# Engineering an antibody Fv against a Sphingomonas DUF6894 protein

The target, a DUF6894 domain-containing protein from an unclassified Sphingomonas: MTIYFFNIIEGDEYISDLEGIDCSDLAAVQKAAIAGASGLIAEAMKKGEQDYRGRFEVADERGATVLSLAFACPITIKIIPPLAKES

The starting Fv: VH: EVQLVESGGGLVKPGGSLRLSCAASGFRLFIIAMNWVRQAPGKGLEWVGRIRNFMNGGPTDYAAPVKGRFTISRDDSKNTLYLQMNSLKSEDTAVYYCTTGPSPISGDPLGGYWGQGTLVTVSS VL: QSVLTQPPSVSGAPGQRVTISCTGSSSNIGAGNYVYWYQQLPGTAPKLIIYGNNNRPSGVPDRFSASKSGPSASLAITGLQAEDEADYYCQSFDSSLNYGQVFGTGTKVTVL

Predicted structure:
Amino acid sequence: MTIYFFNIIEGDEYISDLEGIDCSDLAAVQKAAIAGASGLIAEAMKKGEQDYRGRFEVADERGATVLSLAFACPITIKIIPPLAKES
Amino acid sequence: EVQLVESGGGLVKPGGSLRLSCAASGFRLFIIAMNWVRQAPGKGLEWVGRIRNFMNGGPTDYAAPVKGRFTISRDDSKNTLYLQMNSLKSEDTAVYYCTTGPSPISGDPLGGYWGQGTLVTVSS
Amino acid sequence: QSVLTQPPSVSGAPGQRVTISCTGSSSNIGAGNYVYWYQQLPGTAPKLIIYGNNNRPSGVPDRFSASKSGPSASLAITGLQAEDEADYYCQSFDSSLNYGQVFGTGTKVTVL
Repeated sequence: MTIYFFNIIEGDEYISDLEGIDCSDLAAVQKAAIAGASGLIAEAMKKGEQDYRGRFEVADERGATVLSLAFACPITIKIIPPLAKES
Repeated sequence: EVQLVESGGGLVKPGGSLRLSCAASGFRLFIIAMNWVRQAPGKGLEWVGRIRNFMNGGPTDYAAPVKGRFTISRDDSKNTLYLQMNSLKSEDTAVYYCTTGPSPISGDPLGGYWGQGTLVTVSS
Repeated sequence: QSVLTQPPSVSGAPGQRVTISCTGSSSNIGAGNYVYWYQQLPGTAPKLIIYGNNNRPSGVPDRFSASKSGPSASLAITGLQAEDEADYYCQSFDSSLNYGQVFGTGTKVTVL
């Protein structure tokens, strides 16, 4: 088990992961990064954002990047009026 | 700029309940661990509890004196941390701070932001 | 509840050196967990002055230094100045509490 840091890049912002996540292997790292991206996208949807993009730069304990995962999601939520029944 | 602003403090009777809020700006609080720390008047700092970031699933941990009575939560859409305090006792009287706090597994200076605090007084 | 032990007070004349001890246990500082130091001026929130055992954040004067040995840590203030009069807290993490924070009892520094 090794601790990996899931740093986030959003536009010009770099957000350091100060907690880390204990992962058994790089496959677990990738699975966690995908789940994390889904969570960030969901948060953007809750805030009403129309587009969300970012990148994980996952580092090991030595600071070496072991995974870079980019994500981008256009977000469109519209209220659609109820369909009128044919009379 | 990073800011943390606590609110919701006040006077409450023993056995009562109170909800504190910590409004965060300049960062998204669900991405990092958040802590509550309290300080009784004229006394030292005492850790209350922590909620970990969403990547870790947001688990909470509490200090023994408050476990089972206090609940930490967050509302990511409002970028706000909460402390629900139930079954309050006189020994819970303190200024309550929210803080990003340093990580247990990193020696990095990131974190360590503190709000101004909000006073909770538990008295008959 | 776990706590780190500090002397209640220390004092020194301007220009002198003072030290503040911070004694923990095998489950916190003795477990190798990081030590942080905070300065709290009267009526204000704590301010981080030492991180990761012995490092200073930007803007903290180099007359503040710290060290860690075994279950104990120490903060030193050299060239003591009037504005250093404050309460100082060490802080670490306790492995037995799922790395919950533990604070020192606090030390009042008085400038004579």

The site combined a helical face (G36, G39, L40, E43, K47), strands bearing hydrophobic residues (F5, F6, I8, I15, I21, F56) and the acidic E10, and a loop running from S16 through L18 and E19 to G20. Antibody residues are marked HC (heavy chain) or LC (light chain) and numbered sequentially along each chain; unmarked residues belong to the target. All structures and binding effects described here were computed, and none was measured.

1. The first design swapped I to Y at both HC positions 31 and 32, in CDR-H1. HC I31 had rested against I8 and I15, while HC I32 had no stable contact. The modelled interaction got much stronger, and this design became the parent sequence. HC Y31 kept both contacts and hydrogen-bonded to E10, and HC Y32 reached L18. The larger rings probably covered more hydrophobic surface, although their contributions could not be separated.

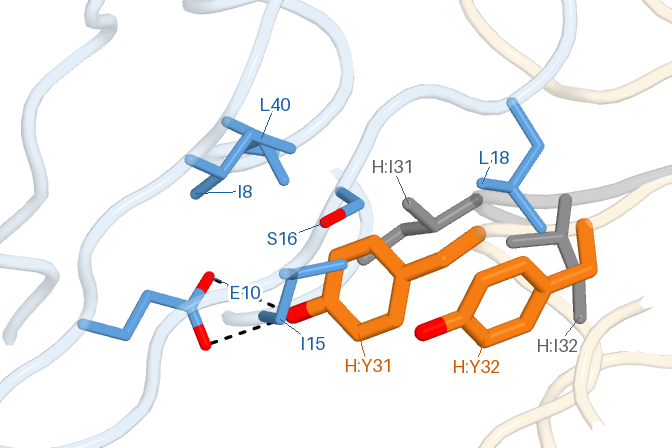
I to Y at HC positions 31 and 32, with old side chains gray, new ones orange, and target residues including I8, E10, I15 and L18 blue. Each close-up shows one of several predicted models, with close polar atoms joined by dashes; the text follows the consensus of the predictions, so the two can differ.

2. Y to L at HC position 32 was paired with L to W at HC position 110, in CDR-H3. Both old residues had lain against L18. The design was predicted to bind far worse and was discarded. HC W110 still met L18, but HC L32 only grazed E19, suggesting that leucine could not cover the loop as tyrosine had.

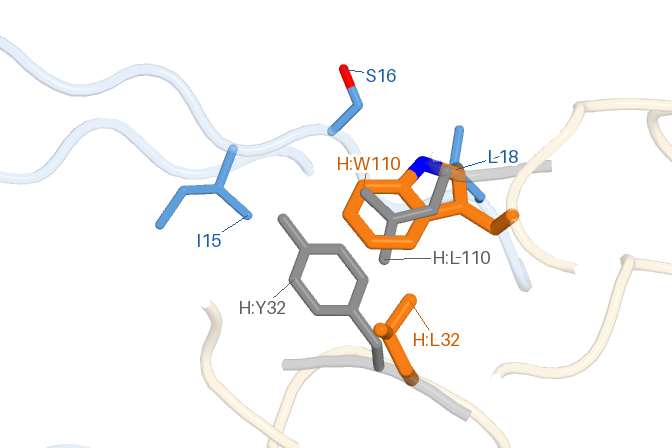
Y to L at HC position 32 and L to W at HC position 110, beside I15, S16 and L18.

3. In CDR-H2, N to Y at HC position 56 replaced a residue that brushed E19, G20 and I21. The modelled interface deteriorated, so the parent sequence stayed. The tyrosine packed against all three and hydrogen-bonded to the G20 backbone, gains that did not explain the result.

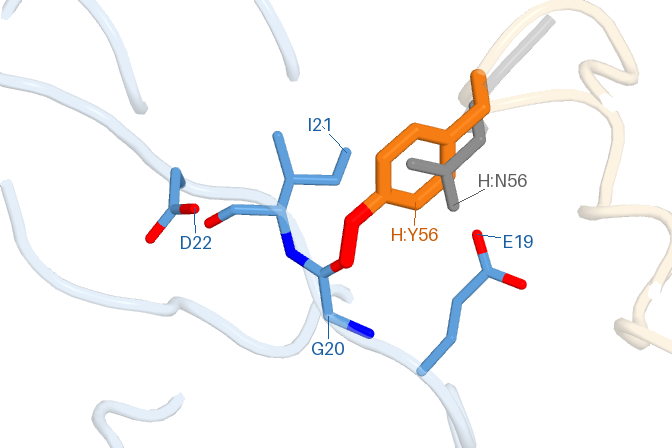
N to Y at HC position 56, near E19, G20, I21 and D22.

4. This design combined R to L at HC position 28 with Y to V at HC position 32. The arginine had formed a salt bridge with E10, close to the like-charged K47, and the tyrosine had covered L18. Predicted binding was much worse, and neither swap was kept. No reliable pose emerged; losing the charge pair, the ring or both may have been responsible.

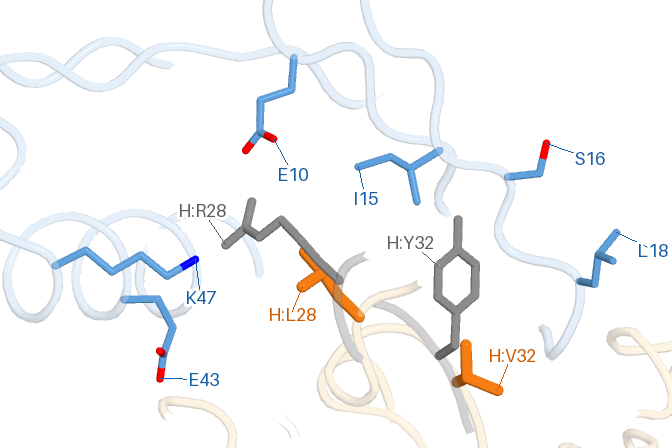
R to L at HC position 28 and Y to V at HC position 32, with E10, L18 and K47.

5. R to L at HC position 52 changed the CDR-H2 residue that formed a salt bridge with E19. The modelled interaction got far weaker, and the swap was dropped. Leucine still touched E19 but could not balance its charge, which probably accounted for the loss.

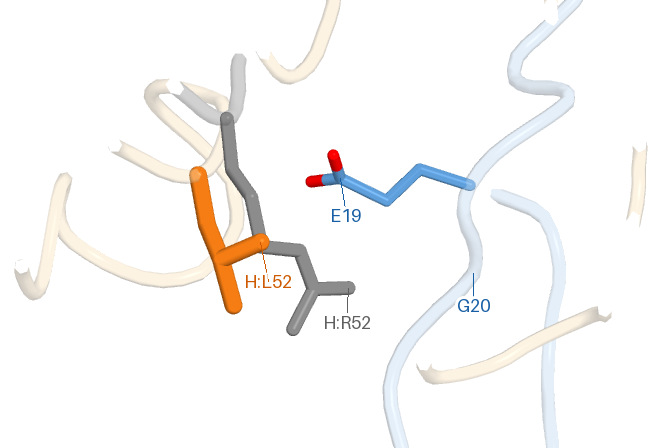
R to L at HC position 52, beside E19 and G20.

6. Y to I at HC position 31 came with D to G at HC position 108, in CDR-H3. The tyrosine had engaged I8, I15 and E10, and the aspartate had leaned on L18. This design was predicted to bind worse and was set aside. HC I31 met I15 and D17 but lost I8 and the E10 hydrogen bond, while HC G108 made no lasting contact. Either loss could have mattered.

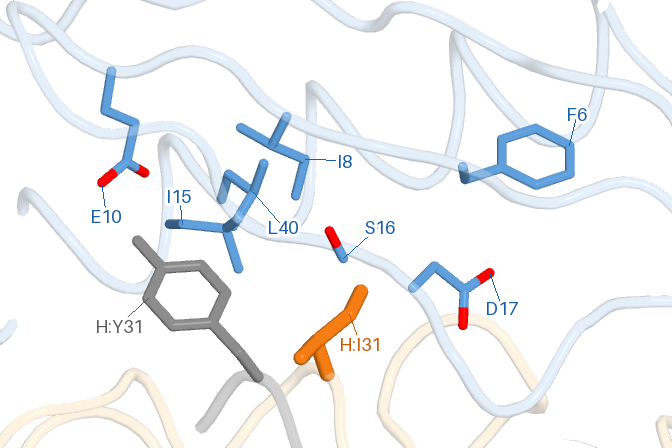
Y to I at HC position 31, among I8, E10, I15 and D17.

7. The next swaps were F to Y at HC position 54, in CDR-H2, and D to S at HC position 108. The phenylalanine had nestled against I8, G36 and L40, and the aspartate against L18. The modelled interface deteriorated, leaving the parent sequence unchanged. HC Y54 packed only against G39, and HC S108 scarcely reached L18. The added hydroxyl may have suited that nonpolar patch poorly, though it was not tested alone.

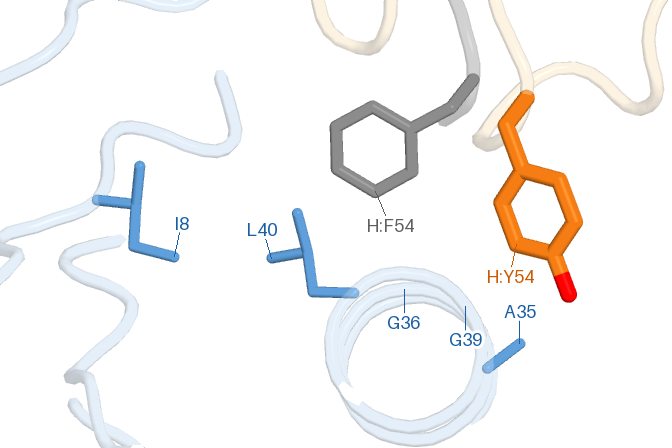
F to Y at HC position 54, with I8, G36, G39 and L40.

8. N to Y at HC position 56 returned alongside G to S at HC position 111, in CDR-H3. The asparagine had skimmed E19, G20 and I21, and the glycine had no regular partner. The design was predicted to bind better and became the parent sequence. HC Y56 packed against E19 and I21 and hydrogen-bonded to the G20 backbone, while HC S111 just brushed L18. Elsewhere, HC P104 gained F5 and HC I105 gained E61, although HC N53 let go of E19. Comparison with design 3 suggested that serine made the difference, perhaps by repositioning CDR-H3.

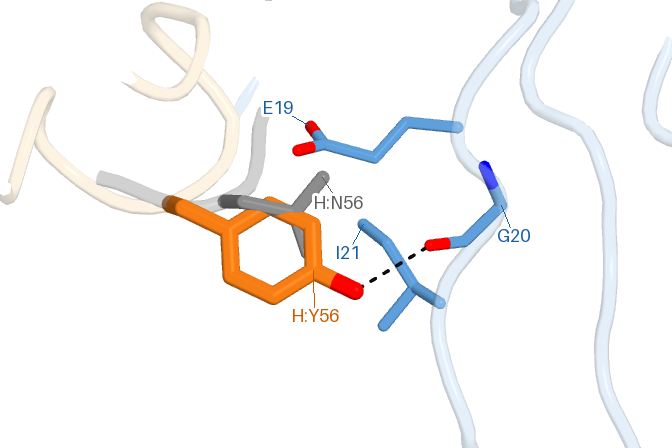
N to Y at HC position 56, against E19, G20 and I21.

9. Within CDR-H2, R to D at HC position 50 accompanied F to L at HC position 54. The arginine had lightly touched E19, and the phenylalanine had spanned I8, G36, G39 and L40. The modelled interaction weakened sharply, and both swaps were abandoned. With no dependable pose, repulsion from E19 and loss of aromatic packing were only possible explanations.

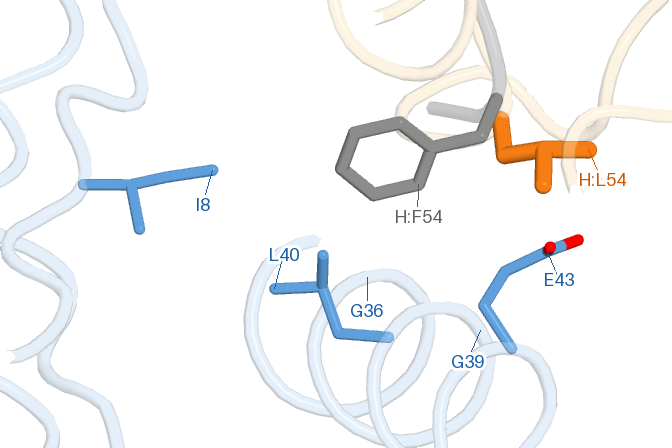
F to L at HC position 54, near I8, G36, G39 and L40.

10. Y to L at HC position 31 was joined by S to P at HC position 106, in CDR-H3. The tyrosine had contacted I8, E10 and I15, whereas the serine had only grazed S16. Predicted binding was far worse, so the parent sequence stood. The complex could not be modelled with confidence, and this design alone could not apportion the loss.

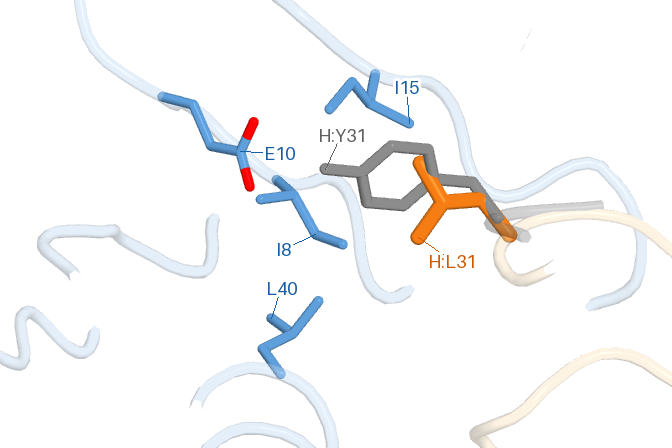
Y to L at HC position 31, with I8, E10, I15 and L40.

11. This design made Y to F at HC position 31 and S to L at HC position 103, in CDR-H3. The tyrosine's hydroxyl had bonded to E10, and the serine had sat against L18. The modelled interface deteriorated greatly, and the pair was rejected. HC F31 packed against I8, I15 and L40 but lost E10, while HC L103 touched L18 and E19. The missing hydroxyl was a plausible cause, as was extra bulk beside the target loop.

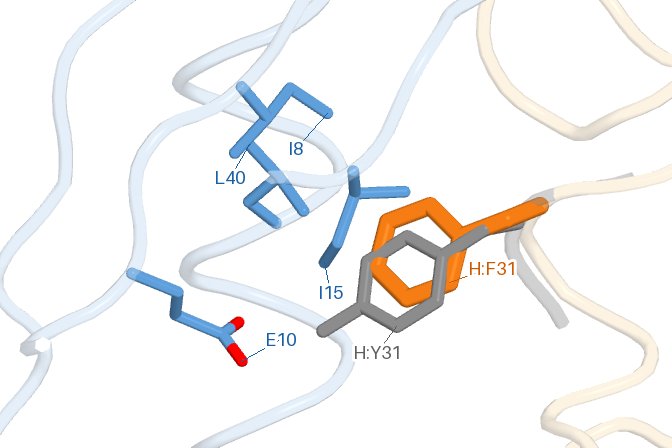
Y to F at HC position 31, beside I8, E10, I15 and L40.

12. S to P at HC position 106, where serine had barely reached S16, was then made alone. The modelled interaction got much weaker, with no trustworthy pose, and the swap was discarded. Since so little contact was at stake, proline probably distorted the CDR-H3 backbone. That could also have sufficed to explain design 10.

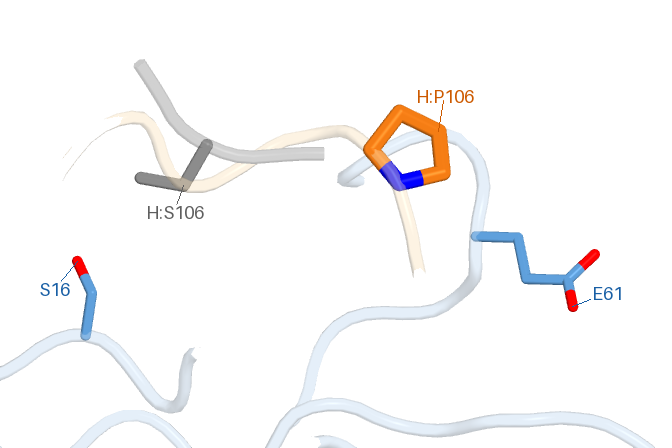
S to P at HC position 106, with the variant laid onto the earlier pose near S16 and E61.

13. D to Q at HC position 108 replaced a residue that by now hydrogen-bonded to S16. The design was predicted to bind worse, and aspartate was retained. Glutamine held no steady contact, perhaps because its longer, neutral side chain could not reproduce that bond.

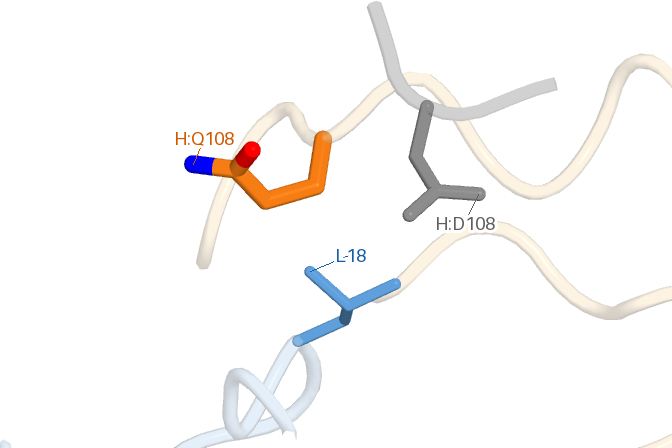
D to Q at HC position 108, with the old binder laid onto the new pose near L18.

14. G to D at HC position 101 altered a CDR-H3 residue in slight contact with L18. The modelled interface improved, giving a new parent sequence. The aspartate lay near E19, a normally unfavorable pairing, so its own contacts did not explain the gain. HC N53 recovered a backbone hydrogen bond to E19, hinting at an indirect effect.

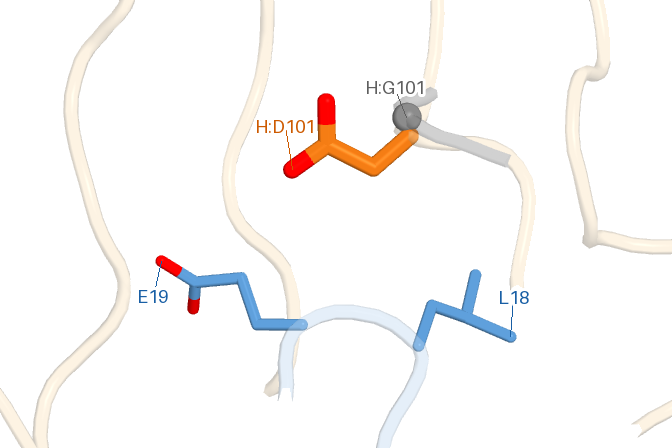
G to D at HC position 101, beside L18 and E19.

15. Y to T at HC position 31 replaced a ring that lay against I8, E10, I15 and L40 and hydrogen-bonded to E10. Predicted binding became far worse, and tyrosine stayed. No reliable pose was found; threonine also has a hydroxyl but was probably too short to span this patch.

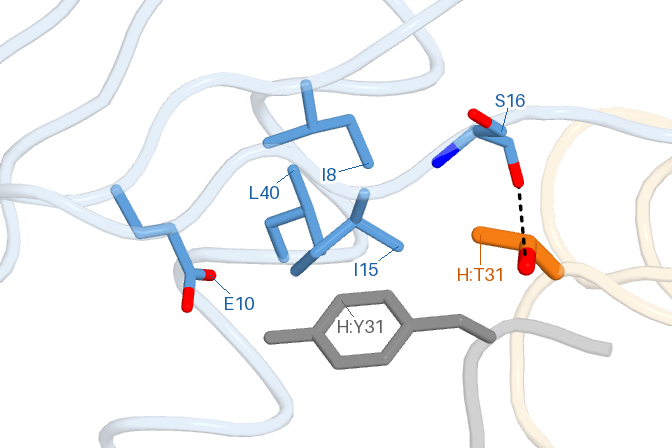
Y to T at HC position 31, among I8, E10, I15 and L40.

Design 14 was the best overall and was predicted to bind far better than the starting Fv. It carried HC Y31, HC Y32, HC Y56, HC D101 and HC S111.

Its sequence: VH: EVQLVESGGGLVKPGGSLRLSCAASGFRLFYYAMNWVRQAPGKGLEWVGRIRNFMYGGPTDYAAPVKGRFTISRDDSKNTLYLQMNSLKSEDTAVYYCTTDPSPISGDPLSGYWGQGTLVTVSS VL: QSVLTQPPSVSGAPGQRVTISCTGSSSNIGAGNYVYWYQQLPGTAPKLIIYGNNNRPSGVPDRFSASKSGPSASLAITGLQAEDEADYYCQSFDSSLNYGQVFGTGTKVTVL

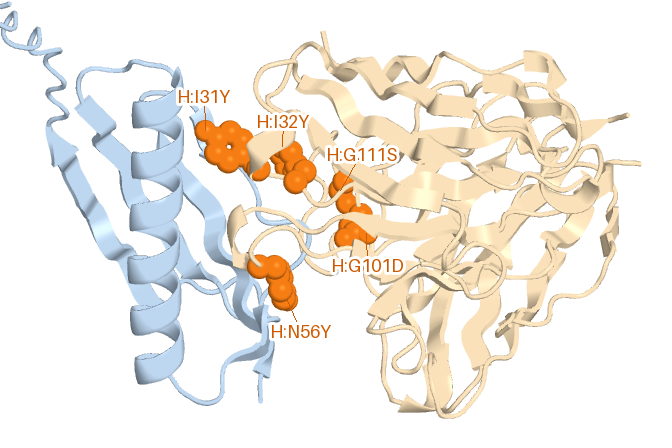
The final complex, with the target pale blue, the binder pale orange and the changed side chains as orange spheres.

The predictions favored a heavy-chain interface of aromatic rings and well-placed polar partners, with LC Y34 adding a hydrogen bond to E61. They preferred tyrosine at HC position 31, covering I8 and I15 while bonding to E10, tyrosine at HC position 32 over L18, and phenylalanine at HC position 54 against the helix, although much of this evidence came from paired swaps. HC M55, never varied, filled the patch around F6, I21 and F56. The favored polar partners were HC R52 for E19, HC D108 for S16 and, less certainly, HC R28 for E10. HC D101 and HC S111 seemed to help indirectly, and HC Y56 was favored only together with HC S111. The predictions argued against shrinking the aromatic residues, removing the salt bridge to E19, or placing proline at HC position 106.